# Reading the interface between a minibinder and a DUF4124 protein

The starting design was a 73-residue minibinder that rested its first helix and parts of its strands against a DUF4124 domain-containing protein, at a site made mostly of loops. Every structure and outcome described here came from computation rather than from measurement.

Target sequence: MLSSLLTSALALALLAGPAPGWDGVYSYTQDGGRTAGGSPILVTWRLTLKGEACEFHGEGFQTLETFQCTAHATPQGLEVRFLRYPPPATGNRFGVEVYKPGAPLFTLSRLQGRVLTRWTGFVPDEGVARSPAPYLKKVK

Starting binder sequence: MKYKVIMSGELRRILSAMFNANSEEVDQIIVDAIKEEGDTFTLENKKGVKIEMKATQYGDTLEIAIELDGKEI

Predicted complex (target, then binder):
Amino acid sequence: MLSSLLTSALALALLAGPAPGWDGVYSYTQDGGRTAGGSPILVTWRLTLKGEACEFHGEGFQTLETFQCTAHATPQGLEVRFLRYPPPATGNRFGVEVYKPGAPLFTLSRLQGRVLTRWTGFVPDEGVARSPAPYLKKVK
Amino acid sequence: MKYKVIMSGELRRILSAMFNANSEEVDQIIVDAIKEEGDTFTLENKKGVKIEMKATQYGDTLEIAIELDGKEI
């Protein structure tokens, strides 16, 4: 019980096991409107969950990101944490390490059968709200 | 003059991390760099990370694109 202040990511990881109801592929297309030239600002985010392993991928308007991640059961659902950039990379495609191993990225929860996402250490864009909402939706 | 600065969420996260800056501060860093270097400019942080960028202006809007290995992304 010493872990109350340590419980953000690590204590939840110690409680983590497979969360069978979460496995699958989830998708969210972030719509940022249009550039001044009229081009759509669209980025599609995909979360793939299998047990505790996950991959989070975004591609679209000036965006190509892939994170390997870990999934951790919580009382309210699931916390997704950054693990690494896909080897052999040690940073993103620009050589920047935006996240460190273990950093929380977002959580998933369920409300009335719907999956809700709450963005925490990651947010798709500054205009996306951090309150829980049906961003990521299961597609498989 | 106050600009609307458009960039990808990826670039904004990168610049926020590089400079420990919020979104408004990132916008100001971009505007200052354009004033000093013109529409093609390079930002470098204290760790020596360099990002080359190009700004295109449409009225009061600045659209920022990264260049990687001499190519706009």

On the binder's first helix, E10 formed a salt bridge with target R93, R12 with target E126, and R13 with target E65. Further along, binder I14, A17 and M18 lay against the target loop running from N92 to V98. Binder I51, I66, L68 and I73 gathered around that loop's F94. Elsewhere, binder S8 hydrogen-bonded to the backbone of target Q62, binder S23 bonded to target E126, and binder Y58 and E63 met target A36.

Each mutant was built on the best design so far, called the template, and compared with it.

## R13L/Y58E

Where R13L/Y58E was made, predicted affinity fell steeply. Binder R13, on the first helix, had paired with target E65, rested on target F122 and hydrogen-bonded to the target backbone at V123 and P124. Leucine, with neither the charge nor the hydrogen-bond donors, only grazed this region. Binder S8 and E10 also lost polar contacts.

On the binder's third strand, E58 still touched target A36, as the tyrosine had. This made R13L the likelier cause, although the substitutions were not separated.

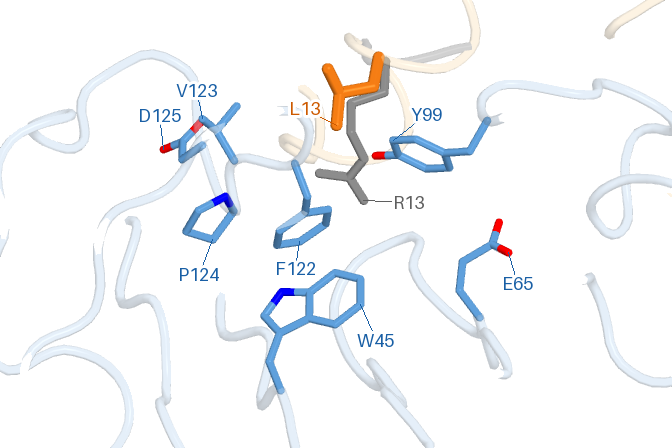
R13L, with the old side chain in gray, the new one in orange and target residues, including E65, F122, V123 and P124, in blue. These views use one predicted model apiece and draw its polar contacts as dashes; the text counts only contacts that most of the models share.

## I66V/I73S

Set against the template, I66V/I73S came out worse in predicted binding. Binder I66, on the fourth strand, and I73, at the chain's end, had both leaned on target F94. The shorter V66 kept that contact, but the small, polar S73 found no lasting partner. Thinner hydrophobic cover around the aromatic ring was a plausible reason for the loss.

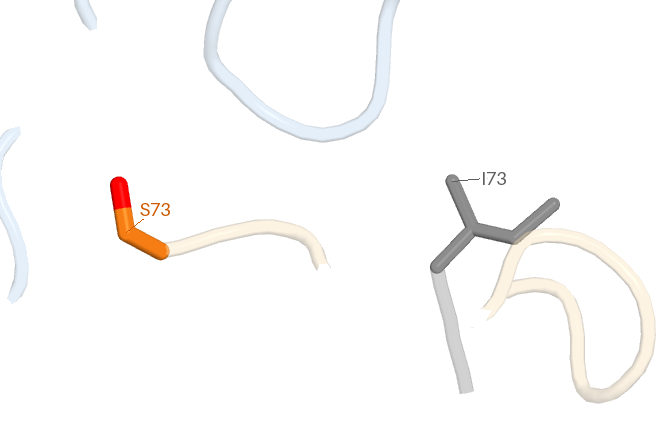
I73S, with the old binder laid onto the new pose and no target residue near enough to draw.

## R12K/L68D

In the modelled complex, R12K/L68D was an affinity-reducing change. Lysine at binder position 12 preserved the salt bridge to target E126, though not the arginine's packing. In the binder's last loop, D68 gave up the leucine's contact with target F94, and binder I73 came away from that ring too. A carboxylate is costly to bury against a phenyl ring, so L68D was probably the more damaging substitution.

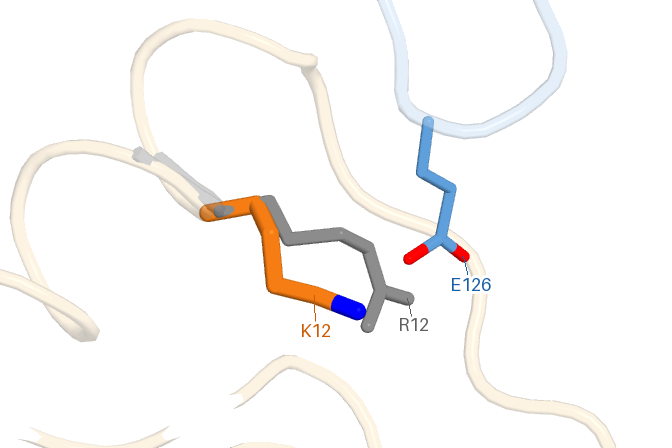
R12K beside target E126.

## G9R

The prediction placed G9R far below the template. Binder G9, early in the first helix, had only brushed target P124 and D125. Arginine lay against target V123 and D125 and paired with target E126, and new contacts appeared elsewhere.

However, binder S8 lost its hydrogen bond to the target Q62 backbone, and binder E10 lost both target R93 and the target L64 backbone. A long side chain in place of glycine seemingly shifted the helix, costing interactions worth more than those it added.

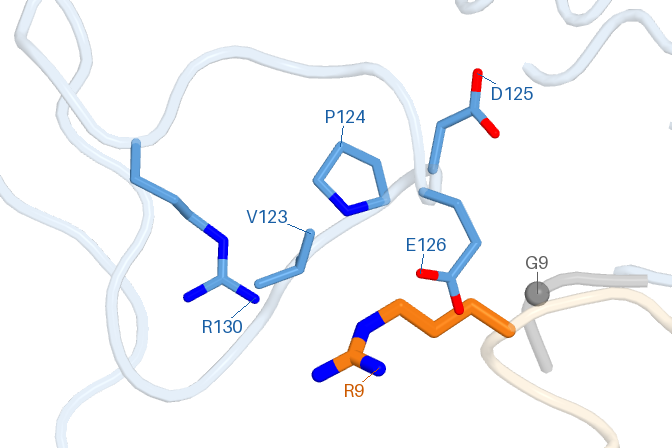
G9R among target V123, P124, D125, E126 and R130.

## I14T

The I14T mutant was a keeper, predicted to bind the target better. On the binder's first helix, isoleucine had pressed against target N92, F94 and V96. Threonine kept the contacts with target F94 and V96 while hydrogen-bonding to target N92. Its smaller, still branched side chain may have fitted the loop more comfortably, although this mutant could not separate size from hydrogen bonding. I14T became part of the template.

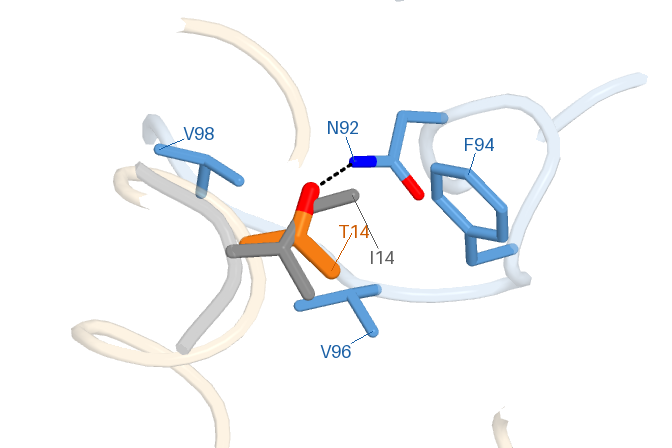
I14T against target N92, F94, V96 and V98.

## E72D

E72D left predicted binding essentially unchanged. Binder position 72 lay in the last loop, where neither glutamate nor the shorter aspartate made a lasting contact with the target. The substitution also kept the negative charge, so the interface presumably had little to respond to. The template retained E72.

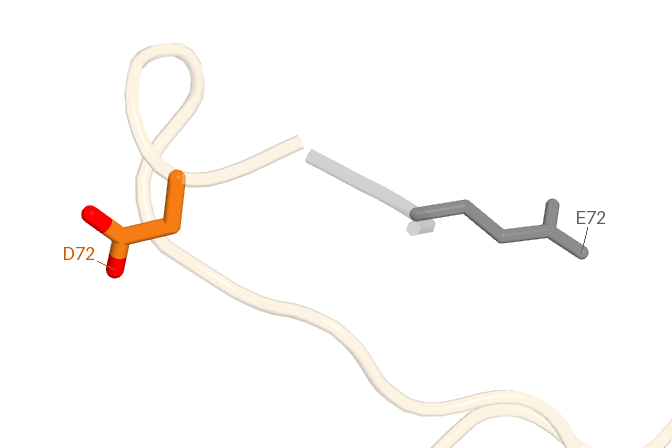
E72D, with the old binder superimposed on the new pose and no target residue within drawing distance.

## T14F

With T14F in place, the binder's computed affinity dropped sharply. Phenylalanine still touched target F94 and V96, but the hydrogen bond to target N92 disappeared. Binder M18, a helical turn away, lost target V96, while binder L68 picked up target R93. The ring was probably too bulky for the space between helix and loop: hydrophobic neighbors do not guarantee room for a large hydrophobic residue. T14 stayed.

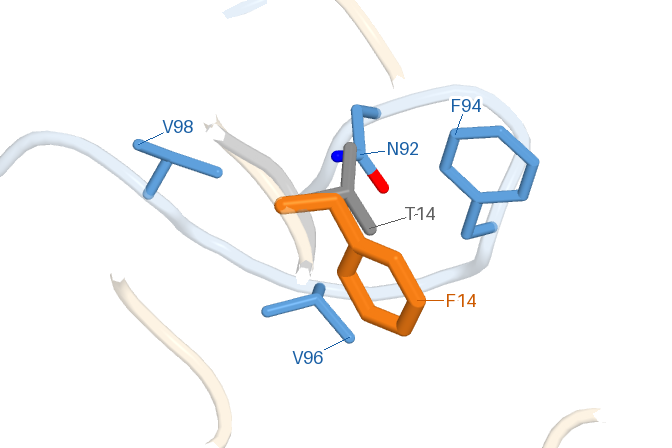
T14F with target N92, F94, V96 and V98.

## E72I

Compared with the template, E72I was equivalent in predicted binding. Isoleucine, like the glutamate it replaced in the binder's last loop, formed no stable contact with the target. Even exchanging a charge for a hydrocarbon made no clear difference, suggesting that this side chain lay outside the working interface. It was not carried forward.

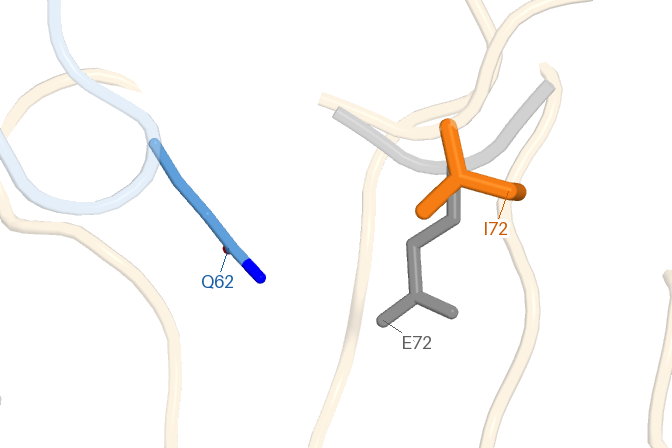
E72I with target Q62.

## E10R/E63K

For the binder in complex with the target, E10R/E63K was predicted to reduce affinity severely. Binder E10 had lain against target T63, E65 and F94, bonded to the target L64 backbone and paired with target R93. Binder E63, on the fourth strand, had touched target T35 and A36 and bonded to the latter's backbone.

The mutant could not be placed reliably on the target, so its contacts were unknown. Reversing both charges plausibly disrupted these polar attachments, but neither substitution could be blamed alone.

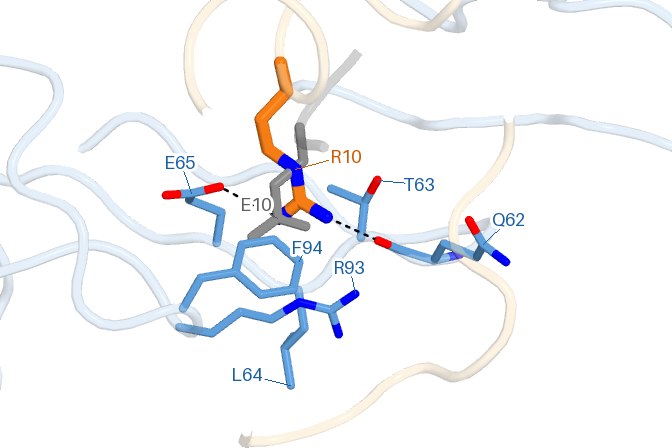
E10R with target Q62, T63, L64, E65, R93 and F94.

## M7I/E63D

Computed binding put M7I/E63D above the template. Binder D63 kept the glutamate's contacts with target T35 and A36 and added a hydrogen bond to the target G37 backbone. In the loop before the binder's first helix, M7 had grazed target D125, and I7 also lightly touched target F61 and Q62.

Next door, binder S8 gained packing on target F61 and a hydrogen bond from its own backbone to target Q62, while binder Y58 reached target G37. Either region could have supplied the gain, and both substitutions entered the template.

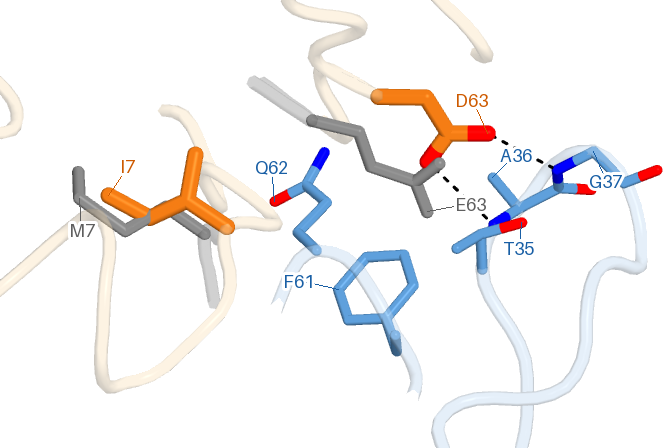
E63D and M7I with target T35, A36, G37, F61 and Q62.

## T14V/Y58I

The T14V/Y58I mutant brought no predicted gain and no loss. Binder V14 rested on target F94 and V96 without threonine's bond to target N92, and binder I58 kept target A36 but not G37. At target F94, binder L11 gained a contact as binder I66 lost one.

Valine is nearly the same shape as threonine, so compact size may have mattered more at binder position 14 than the hydrogen bond, with the caveat that Y58I came along. The template kept T14 and Y58.

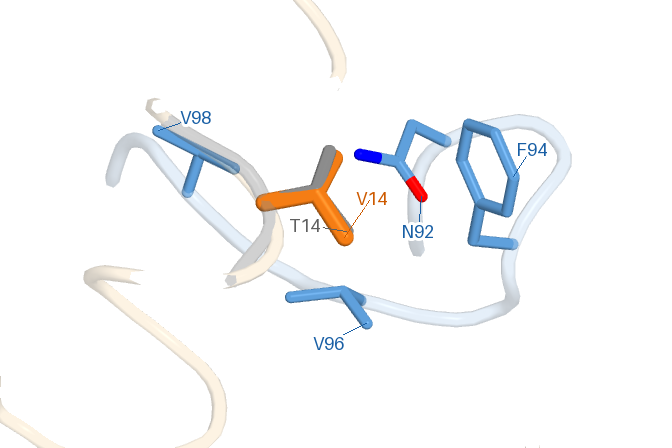
T14V beside target N92, F94, V96 and V98.

## D63E

D63E left the expected binding strength about where it was. Restoring glutamate on the binder's fourth strand removed the bond to the target G37 backbone but kept the contacts with target T35 and A36. Some packing shifted too, including the loss of binder Y58 from target G37.

Because this reversal cost so little, M7I looked the likelier source of the earlier gain, though its own faint contacts did not explain why. D63 remained in the template.

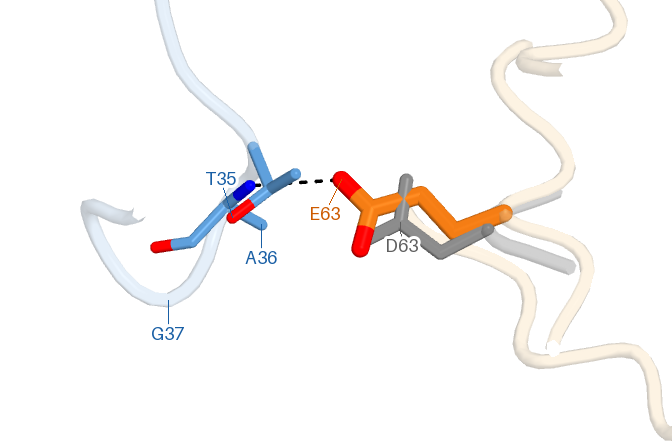
D63E beside target T35, A36 and G37.

## L11I

Where L11I was made, predicted affinity climbed. On the binder's first helix, leucine had only skimmed target Q62 and F94. Isoleucine settled against target F94, while binder E10 lost its contact with that ring. The two isomers differ in where they branch, and branching nearer the backbone apparently placed hydrocarbon where the ring could use it. L11I was carried forward.

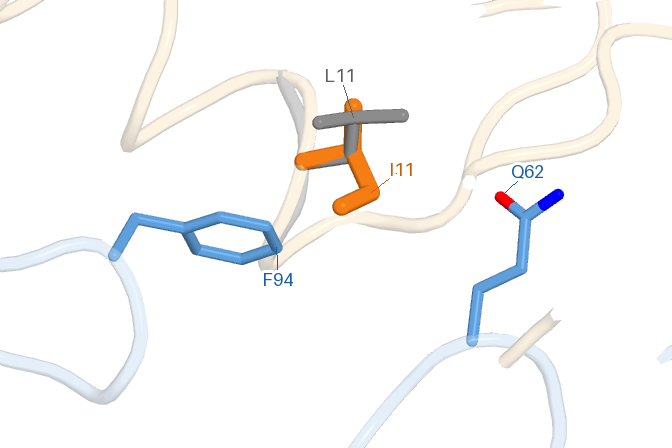
L11I with target Q62 and F94.

## R12M/Y58V

Against the updated template, R12M/Y58V was computed to be equivalent. Methionine at binder position 12 gave up the salt bridge and scarcely reached target E126, and binder S23 traded its hydrogen bond to that residue for packing. Binder V58 held target A36 but lost G37, and binder I66 left target Q62. The salt bridge seemed to be worth little, as is common when water competes for the charges. Neither substitution was adopted.

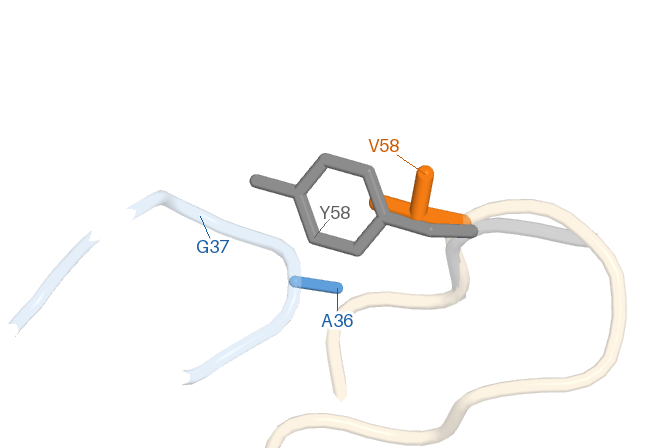
Y58V near target A36 and G37.

## R12K/Y58H

In the modelled complex, R12K/Y58H was affinity-neutral. This time binder K12 made only glancing contact with target E126, and binder H58 touched target A36 without the tyrosine's reach to G37. Both positions again appeared tolerant, which supported the suspicion that L68D had driven the loss in R12K/L68D. The template was unchanged.

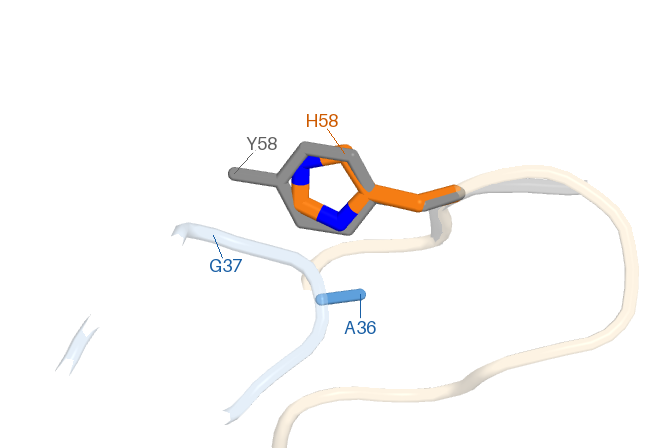
Y58H near target A36 and G37.

## E10R/S23Y

The prediction ranked E10R/S23Y below the template. Binder R10 hydrogen-bonded to the target backbone at Q62 and L64 and lay against target T63, E65 and F94, but it could not replace the glutamate's salt bridge with target R93. On the binder's second helix, Y23 lost the serine's bond to target E126. Binder I73 also left target R93, while binder I11 gained target Q62.

Both mutants containing E10R fared poorly, consistent with a preference for an acid near target R93, but neither tested it alone.

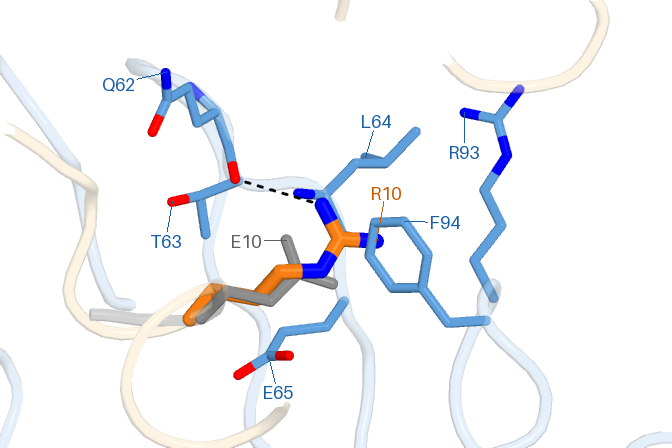
E10R among target Q62, T63, L64, E65, R93 and F94.

## The final design: M7I/L11I/I14T/E63D

The best design of the series carried M7I/L11I/I14T/E63D. It was predicted to bind far better than the starting design, and its interface was modelled with confidence.

Final binder sequence: MKYKVIISGEIRRTLSAMFNANSEEVDQIIVDAIKEEGDTFTLENKKGVKIEMKATQYGDTLDIAIELDGKEI

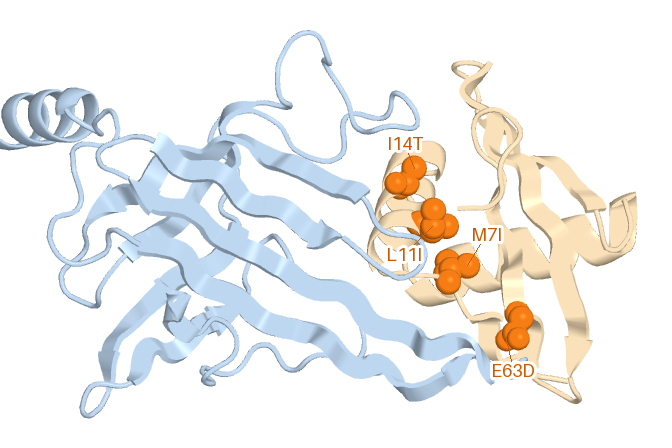
The whole final complex, with the target in pale blue, the binder in pale orange and the M7I/L11I/I14T/E63D side chains as orange spheres.

## What this target wants from a binder

The predictions favored a closely fitted hydrophobic surround for target F94, supplied by binder I11, I51, I66, L68 and I73. Shape mattered: isoleucine outranked leucine at binder position 11, and position 14 did best with a compact branched residue, threonine or apparently valine.

They also favored keeping binder R13 and E10, whose charged side chains reached target E65 and R93, respectively, and also bonded to the target backbone, although this evidence came from paired substitutions. Isoleucine at binder position 7 was favored alongside either acid at 63. Binder positions 12, 58 and 72 appeared tolerant.

The predictions argued against bulk at binder positions 9 and 14 and, less directly, against polar residues at 68 and 73, a positive charge at 10, or leucine at 13. Throughout, they favored preserving the first helix's polar anchors and refining the fit around target F94.